# Mutating a minibinder against a VapC family toxin

The target was a type II toxin-antitoxin system VapC family toxin from unclassified Lacihabitans.

Target sequence: MTYLIDTHALIWFFNDPLRLSEVAYNLIENRNTPCSISKTSLFEIAIKSNIGKLNFNLSIEKIENTLIILGINVLQLESKYLDYLIKLPQFSDHKDPFDRLIISTAAVDNLKIITKDEKFNLYQNIVETVW

Starting binder sequence: MRRRKKLVVFVRRDKNDDGEEVRVYKAFYYDENGEVVFVMKITVPLSEPSSRAQRILERFARRRGAELIIIEEQ

The predicted pose of the binder on its target:
């Protein structure tokens, strides 16, 4: 089973890992777990840092370097994920474009999403989640 | 063998946004080539046990064959 780490779980791993569930922390920390993040999450971190909504004292480059050393794969933004996003069902109570692109990525690559966000359950017929 | 792998953890006292006394653990991993990377920051209120933070750091080091080194800052 291969996993995709959502943006909040990624932020918490670096800044506040006690907010991760025991299951989520063990999946992310264990080098034998095939885990990825999407470049989309790094983009979201950059935006939130720029507008003052995230107080994250690491450069994007340093985050990527750490992920590589930890054996966490960084998925690039690819056309197949965007094509899926065009067709992803719309829900009135979930419009976050970063989250929806993460869900589209997981659907295309058959990844299980590590996330605490219960709004991902709207997509339970498309993606599985773990926490 | 090259250099020993290490997880070096700096621990300091601080105050959180609510004014609570906390311990802040900053962990840096040193690989066998001497490359250093920041790994994580763990914040634990002084009123709470640090056992989960310690277990996280110990397990991280153990799973990588790294020596755990704790440095208390003033």
């Amino acid at each position: 089973m291969t996993y995709l780490i959502d943006t909040h779980a990624l932020i918490w791993f670096f800044n506040d890992p006690l907010r991760l569930s025991e299951v989520a922390y063990n999946l992310i920390e264990n080098r034998n777990t095939p885990c990825s993040i999407s470049k989309t999450s790094l983009f979201e971190i950059a935006i939130k840092s720029n507008i003052g909504k995230l107080n994250f004292n690491l450069s994007i480059e340093k985050i990527e370097n750490t992920l590589i050393i930890l054996g966490i794969n960084v998925l690039q933004l690819e056309s197949k994920y965007l094509d899926y996003l065009i067709k992803l069902p719309q829900f009135s109570d979930h419009k976050d474009p970063f989250d929806r692109l993460i869900i589209s990525t997981a659907a295309v690559d058959n990844l299980k999403i590590i996330t605490k966000d219960e709004k991902f359950n709207l997509y339970q017929n498309i993606v599985e989640t773990v926490w | 063998m090259r250099r020993r792998k290490k997880l070096v953890v700096f621990v300091r006292r601080d105050k959180n946004d609510d004014g609570e006394e906390v311990r802040v653990y900053k962990a840096f991993y040193y690989d066998e080539n001497g490359e250093v990377v920041f790994v994580m920051k763990i914040t634990v209120p002084l009123s709470e046990p640090s056992s989960r933070a310690q277990r996280i750091l110990e397990r991280f080091a153990r799973r990588r064959g790294a020596e755990l080194i704790i440095i208390e800052e003033q």

All structures and outcomes here were computed rather than measured, with each mutation's effect judged from how a predicted interface was rated.

## The binder's first helix and third strand

The first candidate, Arg52 to His with Arg64 to Phe, ranked far worse than the starting sequence. Both sites lay in the binder's helix. Arg52 had hydrogen-bonded to the backbone of target Leu18 and Leu20 and formed a salt bridge with Glu22, whereas the shorter histidine only packed against Leu18. Phe64 traded polar bonds to target Glu29 for packing on Arg31 and Leu70, apparently a poor exchange.

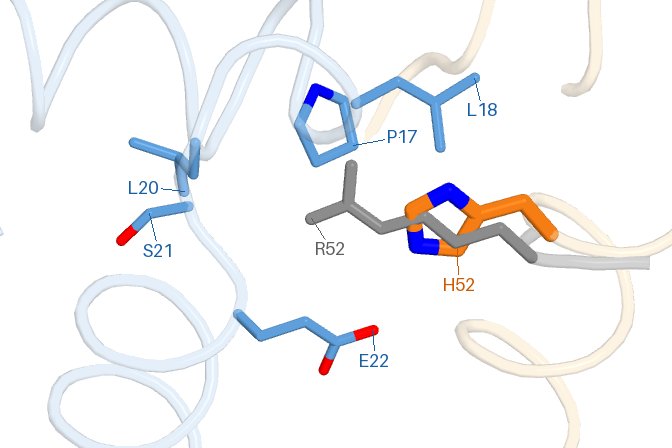
Arg52 to His near target Leu18, Leu20 and Glu22, with the old side chain gray, the new one orange and target residues blue. Only one of the repeated predictions is pictured each time, with dashes for its possible hydrogen bonds; the text goes by what most predictions agree on, which may be fewer bonds.

With Lys41 to Thr and Ile56 to Met, the modelled interface deteriorated sharply. On the strand, Thr41 preserved the backbone hydrogen bond to target Phe14. On the helix, Met56 reached beyond target Tyr25 to Pro17 and Leu18, while binder Phe38 lost target Leu58. The longer methionine may have shifted the fit.

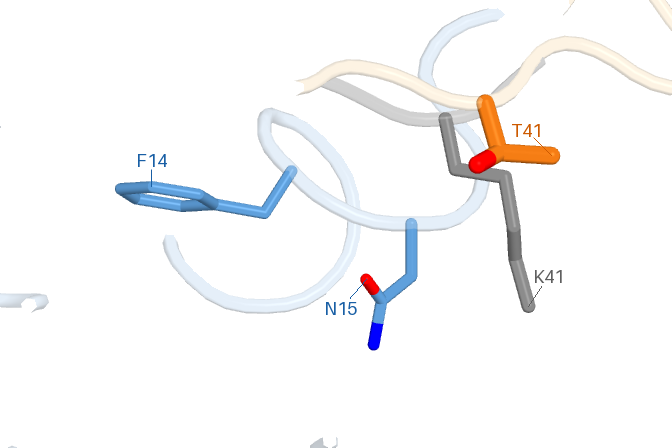
Lys41 to Thr beside target Phe14 and Asn15.

Thr43 to Glu and Phe60 to Trp together ranked much worse. Strand position 43 only grazed target Leu18 either way. In the helix, Trp60 added target Ile69 to its contacts with Glu29 and Leu70, but binder Met40 lost target Phe13 and Tyr25, suggesting that the larger ring disturbed neighbouring packing.

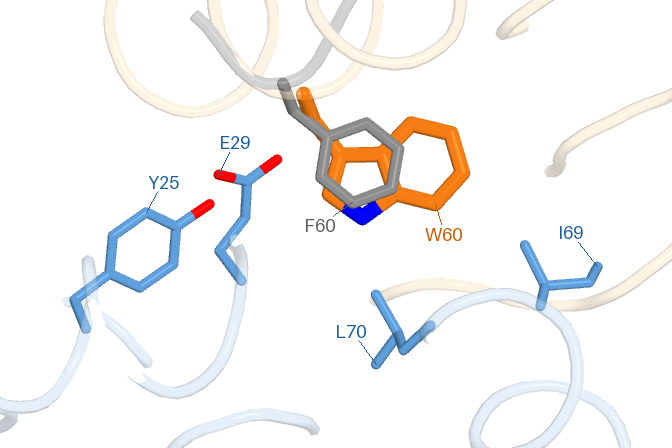
Phe60 to Trp among target Tyr25, Glu29, Ile69 and Leu70.

Combining Phe38 to Tyr with Arg64 to His also brought a steep drop in rank. Tyr38 retained the strand's packing on target Phe14 and Leu58 and added a hydrogen bond to the Phe14 backbone. His64 still hydrogen-bonded to target Glu29, but the salt bridge and backbone bond disappeared, plausibly because histidine is shorter and usually neutral.

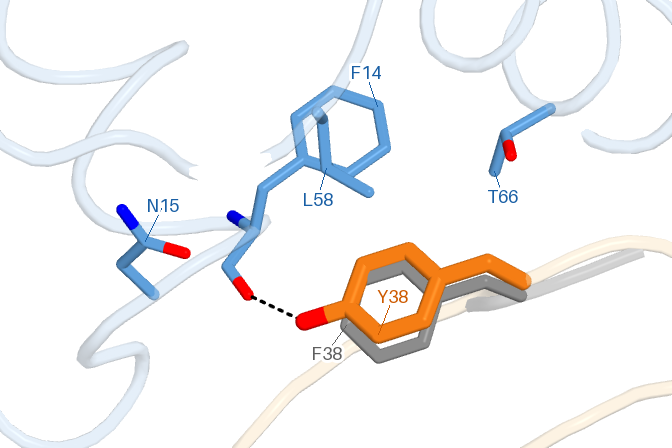
Phe38 to Tyr near target Phe14, Leu58 and Thr66.

The candidate carrying Ala53 to Val and Arg64 to Lys ranked far below the parent sequence. Helix residue Ala53 had scarcely touched target Leu18, and lysine preserved the charge that Arg64 presented to target Glu29. The new complex could not be placed reliably, so contacts offered no explanation.

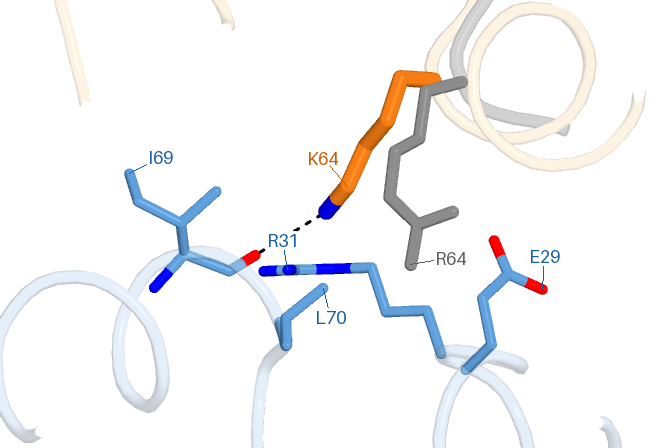
Arg64 to Lys with target Glu29, Arg31, Ile69 and Leu70.

Phe38 to Tyr, now paired with Arg63 to Tyr, made the modelled interface much worse. Tyr38 again bonded to the backbone of target Phe14. Helix residue Tyr63 merely rested against target Glu29, giving up arginine's salt bridge and its packing on Asn30. Either the lost charge or the added hydroxyl at 38 could have been costly.

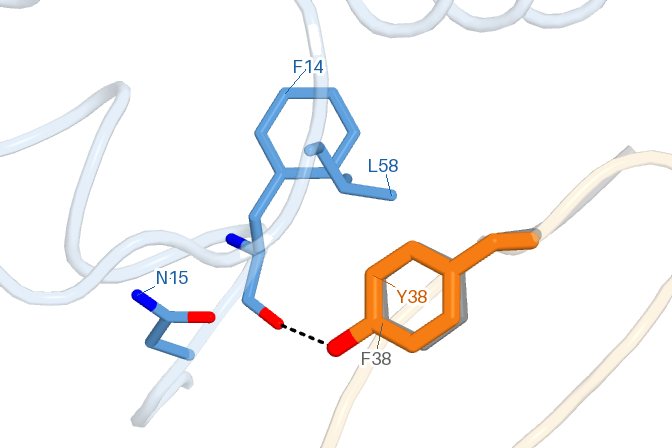
Phe38 to Tyr beside target Phe14, Asn15 and Leu58.

## Strand side chains and the helix facing Glu22 and Glu29

Val39 to Ile with Arg59 to Gln ranked better. Valine had barely reached the target from the strand, while isoleucine, one carbon larger, packed against target Phe13 and Ile69. Helix residue Gln59 kept the hydrogen bond to target Asn26 but surrendered a salt bridge to Glu22. Fuller hydrophobic packing may have outweighed that loss, although neither mutation was tested alone. This became the parent sequence.

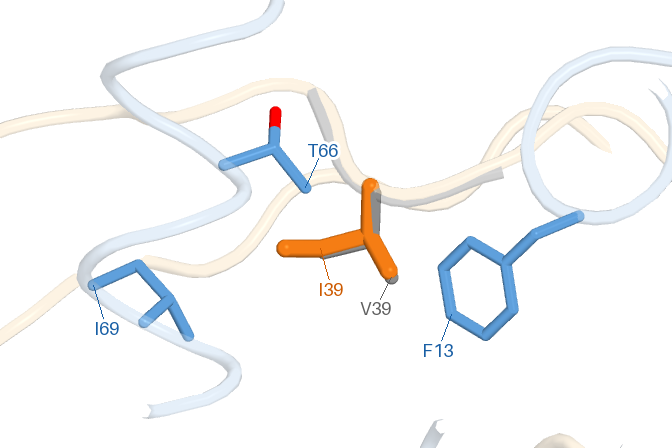
Val39 to Ile near target Phe13, Thr66 and Ile69.

The modelled interface improved again with Val37 to Thr and Lys41 to Thr. Like valine, strand residue Thr37 packed on target Asn65, Thr66 and Ile69, and Thr41 retained the backbone bond to target Phe14. These unchanged contacts did not explain the gain, though threonine generally suits strands. Both mutations joined the parent sequence, showing that Thr41 could work in a different combination.

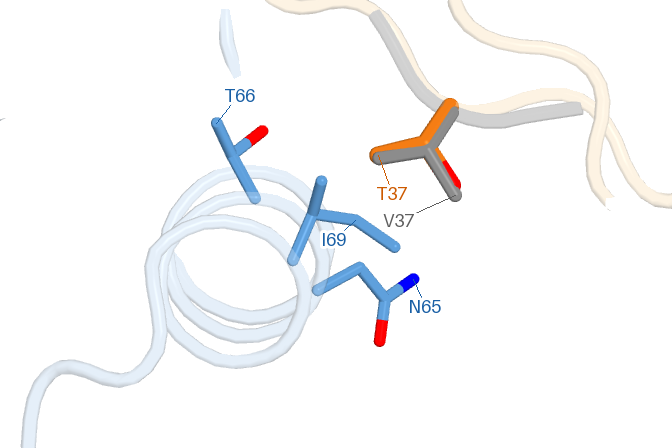
Val37 to Thr beside target Asn65, Thr66 and Ile69.

Phe60 to Trp with Arg64 to Leu ranked far worse than this new parent sequence. Trp60 gained packing on target Phe13 and Leu70 and a hydrogen bond to Tyr25, but Leu64 abandoned target Glu29, and binder Ile39 lost target Phe13 and Ile69. As before, tryptophan's gains coincided with losses along the strand, hinting at crowding.

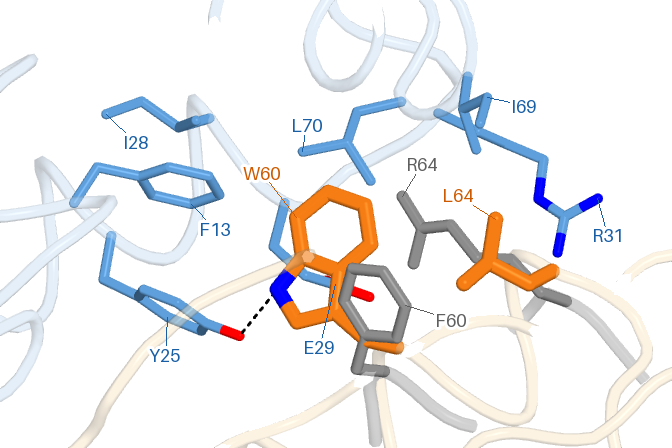
Phe60 to Trp and Arg64 to Leu near target Phe13, Tyr25, Glu29 and Leu70.

## Around target Phe13, Leu18 and Tyr25

A large deterioration followed Met40 to Trp and Ile56 to Lys. Strand residue Trp40 kept methionine's contacts with target Phe13, Phe14 and Tyr25 and reached Glu29, while Lys56 added a salt bridge to target Glu22. However, binder Phe38 lost target Phe14 and binder Ile39 lost target Phe13. The new side chains may have fitted this hydrophobic patch less snugly.

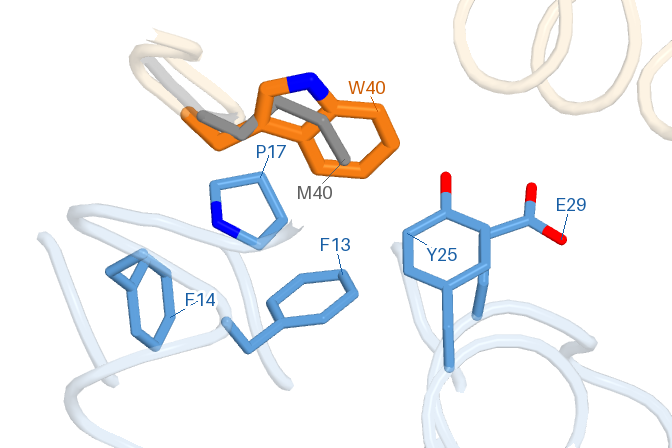
Met40 to Trp among target Phe13, Phe14, Tyr25 and Glu29.

Ile39 to Ala plus Ile56 to Val left the candidate ranked much lower. Both mutations trimmed hydrophobic side chains, the first facing target Phe13 and Ile69 and the second target Tyr25. Lost packing was a plausible cause, but the predicted arrangement was too uncertain to check.

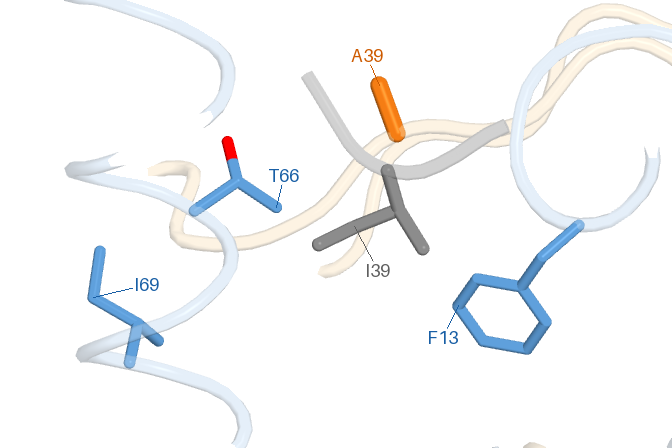
Ile39 to Ala with target Phe13, Thr66 and Ile69.

When Ile39 to Arg accompanied Arg52 to Lys, the modelled interface deteriorated greatly. Charged Arg39 left target Phe13 and Ile69 and only brushed Phe14. Lys52, like histidine earlier, packed on target Leu18 without the backbone bonds or the Glu22 salt bridge. This suggested that the site needed arginine's branched hydrogen-bonding group as well as its charge.

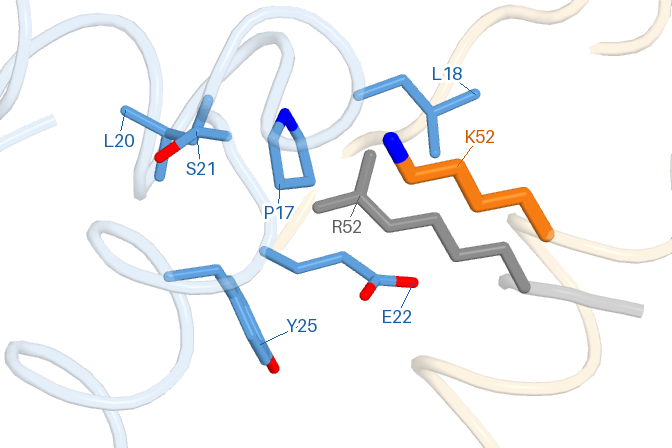
Arg52 to Lys near target Leu18, Leu20 and Glu22.

Val44 to Leu with Ile56 to Ala ranked far worse. Leu44 packed from the strand onto target Leu18, which valine had only grazed, and Ala56 still touched target Tyr25. Yet binder Arg52 and Arg55 both lost their salt bridges to target Glu22, so the helix may have settled differently.

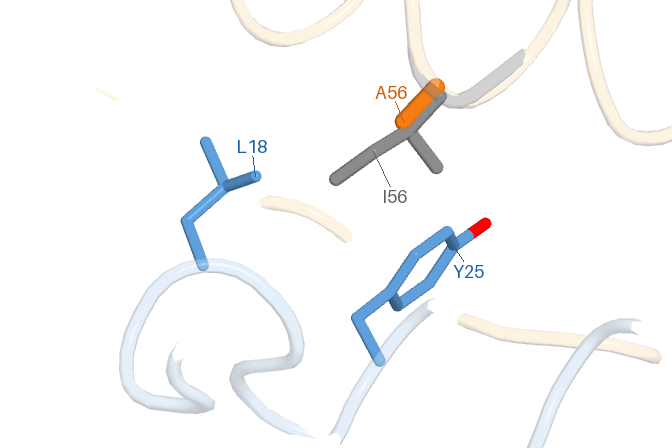
Ile56 to Ala beside target Leu18 and Tyr25.

## From the helix's Asn26 and Glu29 contacts back to the strand

Ala53 to Ile and Arg63 to Lys produced a much poorer modelled interface. Ile53 touched target Leu18 as lightly as alanine had, and Lys63 kept the salt bridge to target Glu29 but lost Asn30. Binder Ile39, Met40 and Arg52 also lost contacts, perhaps because extra bulk at 53 altered how the helix sat.

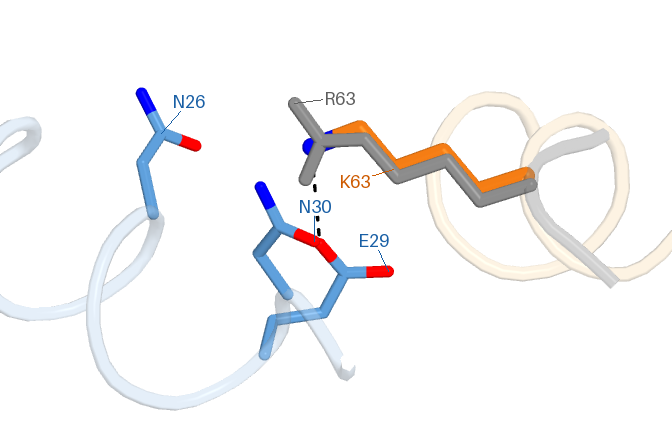
Arg63 to Lys near target Asn26, Glu29 and Asn30.

The rank fell steeply with Thr41 to Tyr and Arg64 to Trp. Tyr41 kept the backbone bond to target Phe14 and added packing on Asn15. Trp64 hydrogen-bonded to target Glu29 and packed on Arg31, Ile69 and Leu70, but could not form a salt bridge. Binder Ile39 also lost its packing, and the added aromatic surface apparently did not compensate.

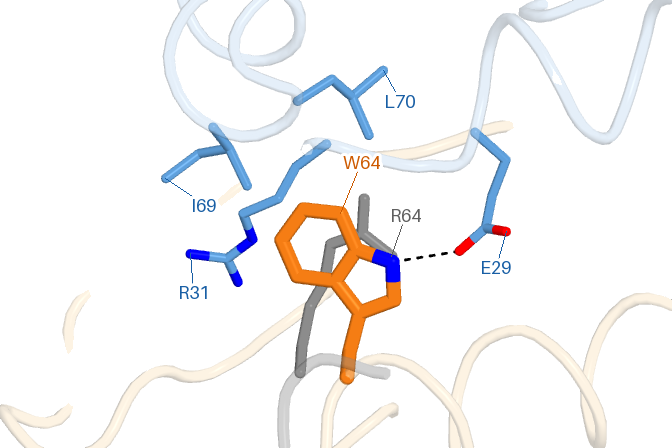
Arg64 to Trp among target Glu29, Arg31, Ile69 and Leu70.

Phe28 to Tyr with Gln59 to Asn ranked about the same as the parent sequence, which was retained. Position 28, on the binder's second strand, had no lasting target contact in either form. The shorter Asn59 lost the hydrogen bond to target Asn26, suggesting that this bond contributed little.

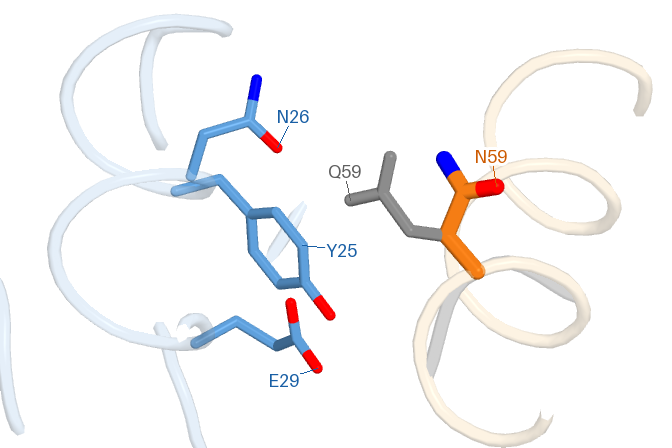
Gln59 to Asn near target Tyr25, Asn26 and Glu29.

Met40 to Gln, together with Gln59 to Asn, ranked far worse. Asn59 made no consistent contact. Gln40 replaced packing on target Phe13 and Tyr25 with hydrogen bonds to the former's backbone and the latter's side chain. Because Asn59 had just been tolerated, the likelier cause was a polar amide amid the target's aromatic rings.

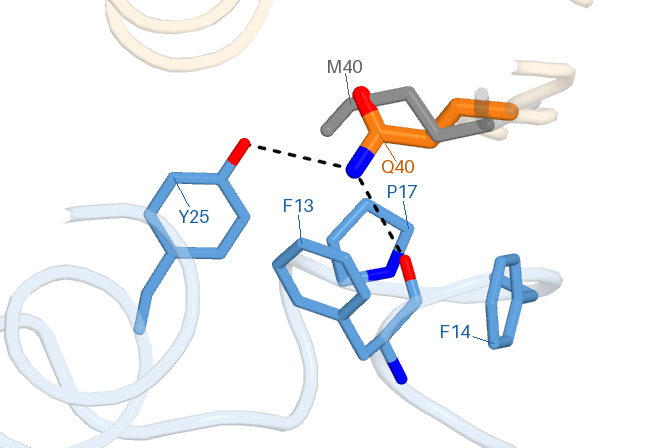
Met40 to Gln among target Phe13, Phe14, Pro17 and Tyr25.

Under Phe38 to Arg and Ile39 to Met, the modelled interface deteriorated severely. Phe38 had packed on target Phe14 and Leu58, and Ile39 on target Phe13 and Ile69. No dependable arrangement emerged, so a mismatch between arginine's charge and this nonpolar surface remained only a possible explanation.

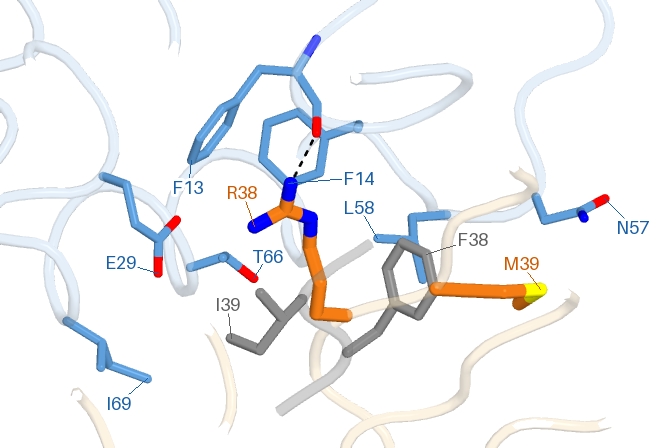
Phe38 to Arg and Ile39 to Met with target Phe13, Phe14, Leu58 and Ile69.

## The whole interface

The best design carried Val37 to Thr, Val39 to Ile, Lys41 to Thr and Arg59 to Gln. It ranked far better than the start, and its interface was predicted with confidence.

Final binder sequence: MRRRKKLVVFVRRDKNDDGEEVRVYKAFYYDENGEVTFIMTITVPLSEPSSRAQRILEQFARRRGAELIIIEEQ

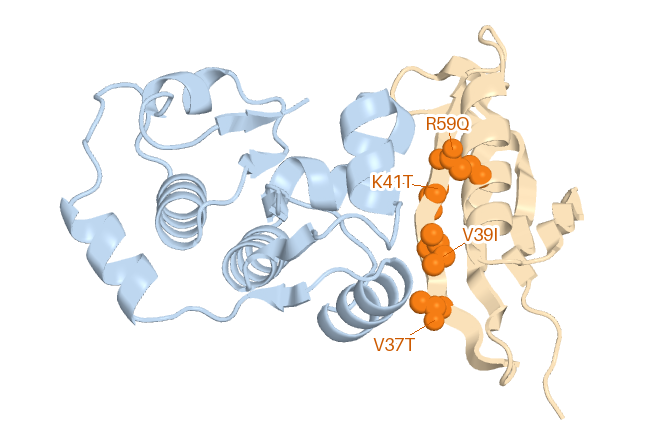
The final complex, with the target pale blue, the binder pale orange and side chains differing from the start as orange spheres.

Mutations always came in pairs, so preferences at single positions remained inferences. Along the binder's third strand, the predictions favored hydrophobic Phe38, Ile39, Met40 and Ile42 against target Phe13, Phe14, Pro17, Leu18, Tyr25, Leu58 and Ile69. Threonine suited positions 37 and 41, and the backbone at 38 and 41 bonded to target Thr66 and Phe14 respectively.

In the binder's helix, the predictions favored Ile56 against target Tyr25, Phe60 against target Glu29 and a small residue at 53. Arginine was preferred at 52, facing target Glu22 and the nearby backbone, and at 63 and 64, facing target Glu29. Position 59 accepted a neutral amide.

The predictions argued against replacing those arginines, even with lysine, putting polar or charged groups at 38 to 40, trimming the isoleucines, or placing tryptophan at 40 or 60. Extra local contacts often accompanied a worse rank when existing packing or salt bridges were lost.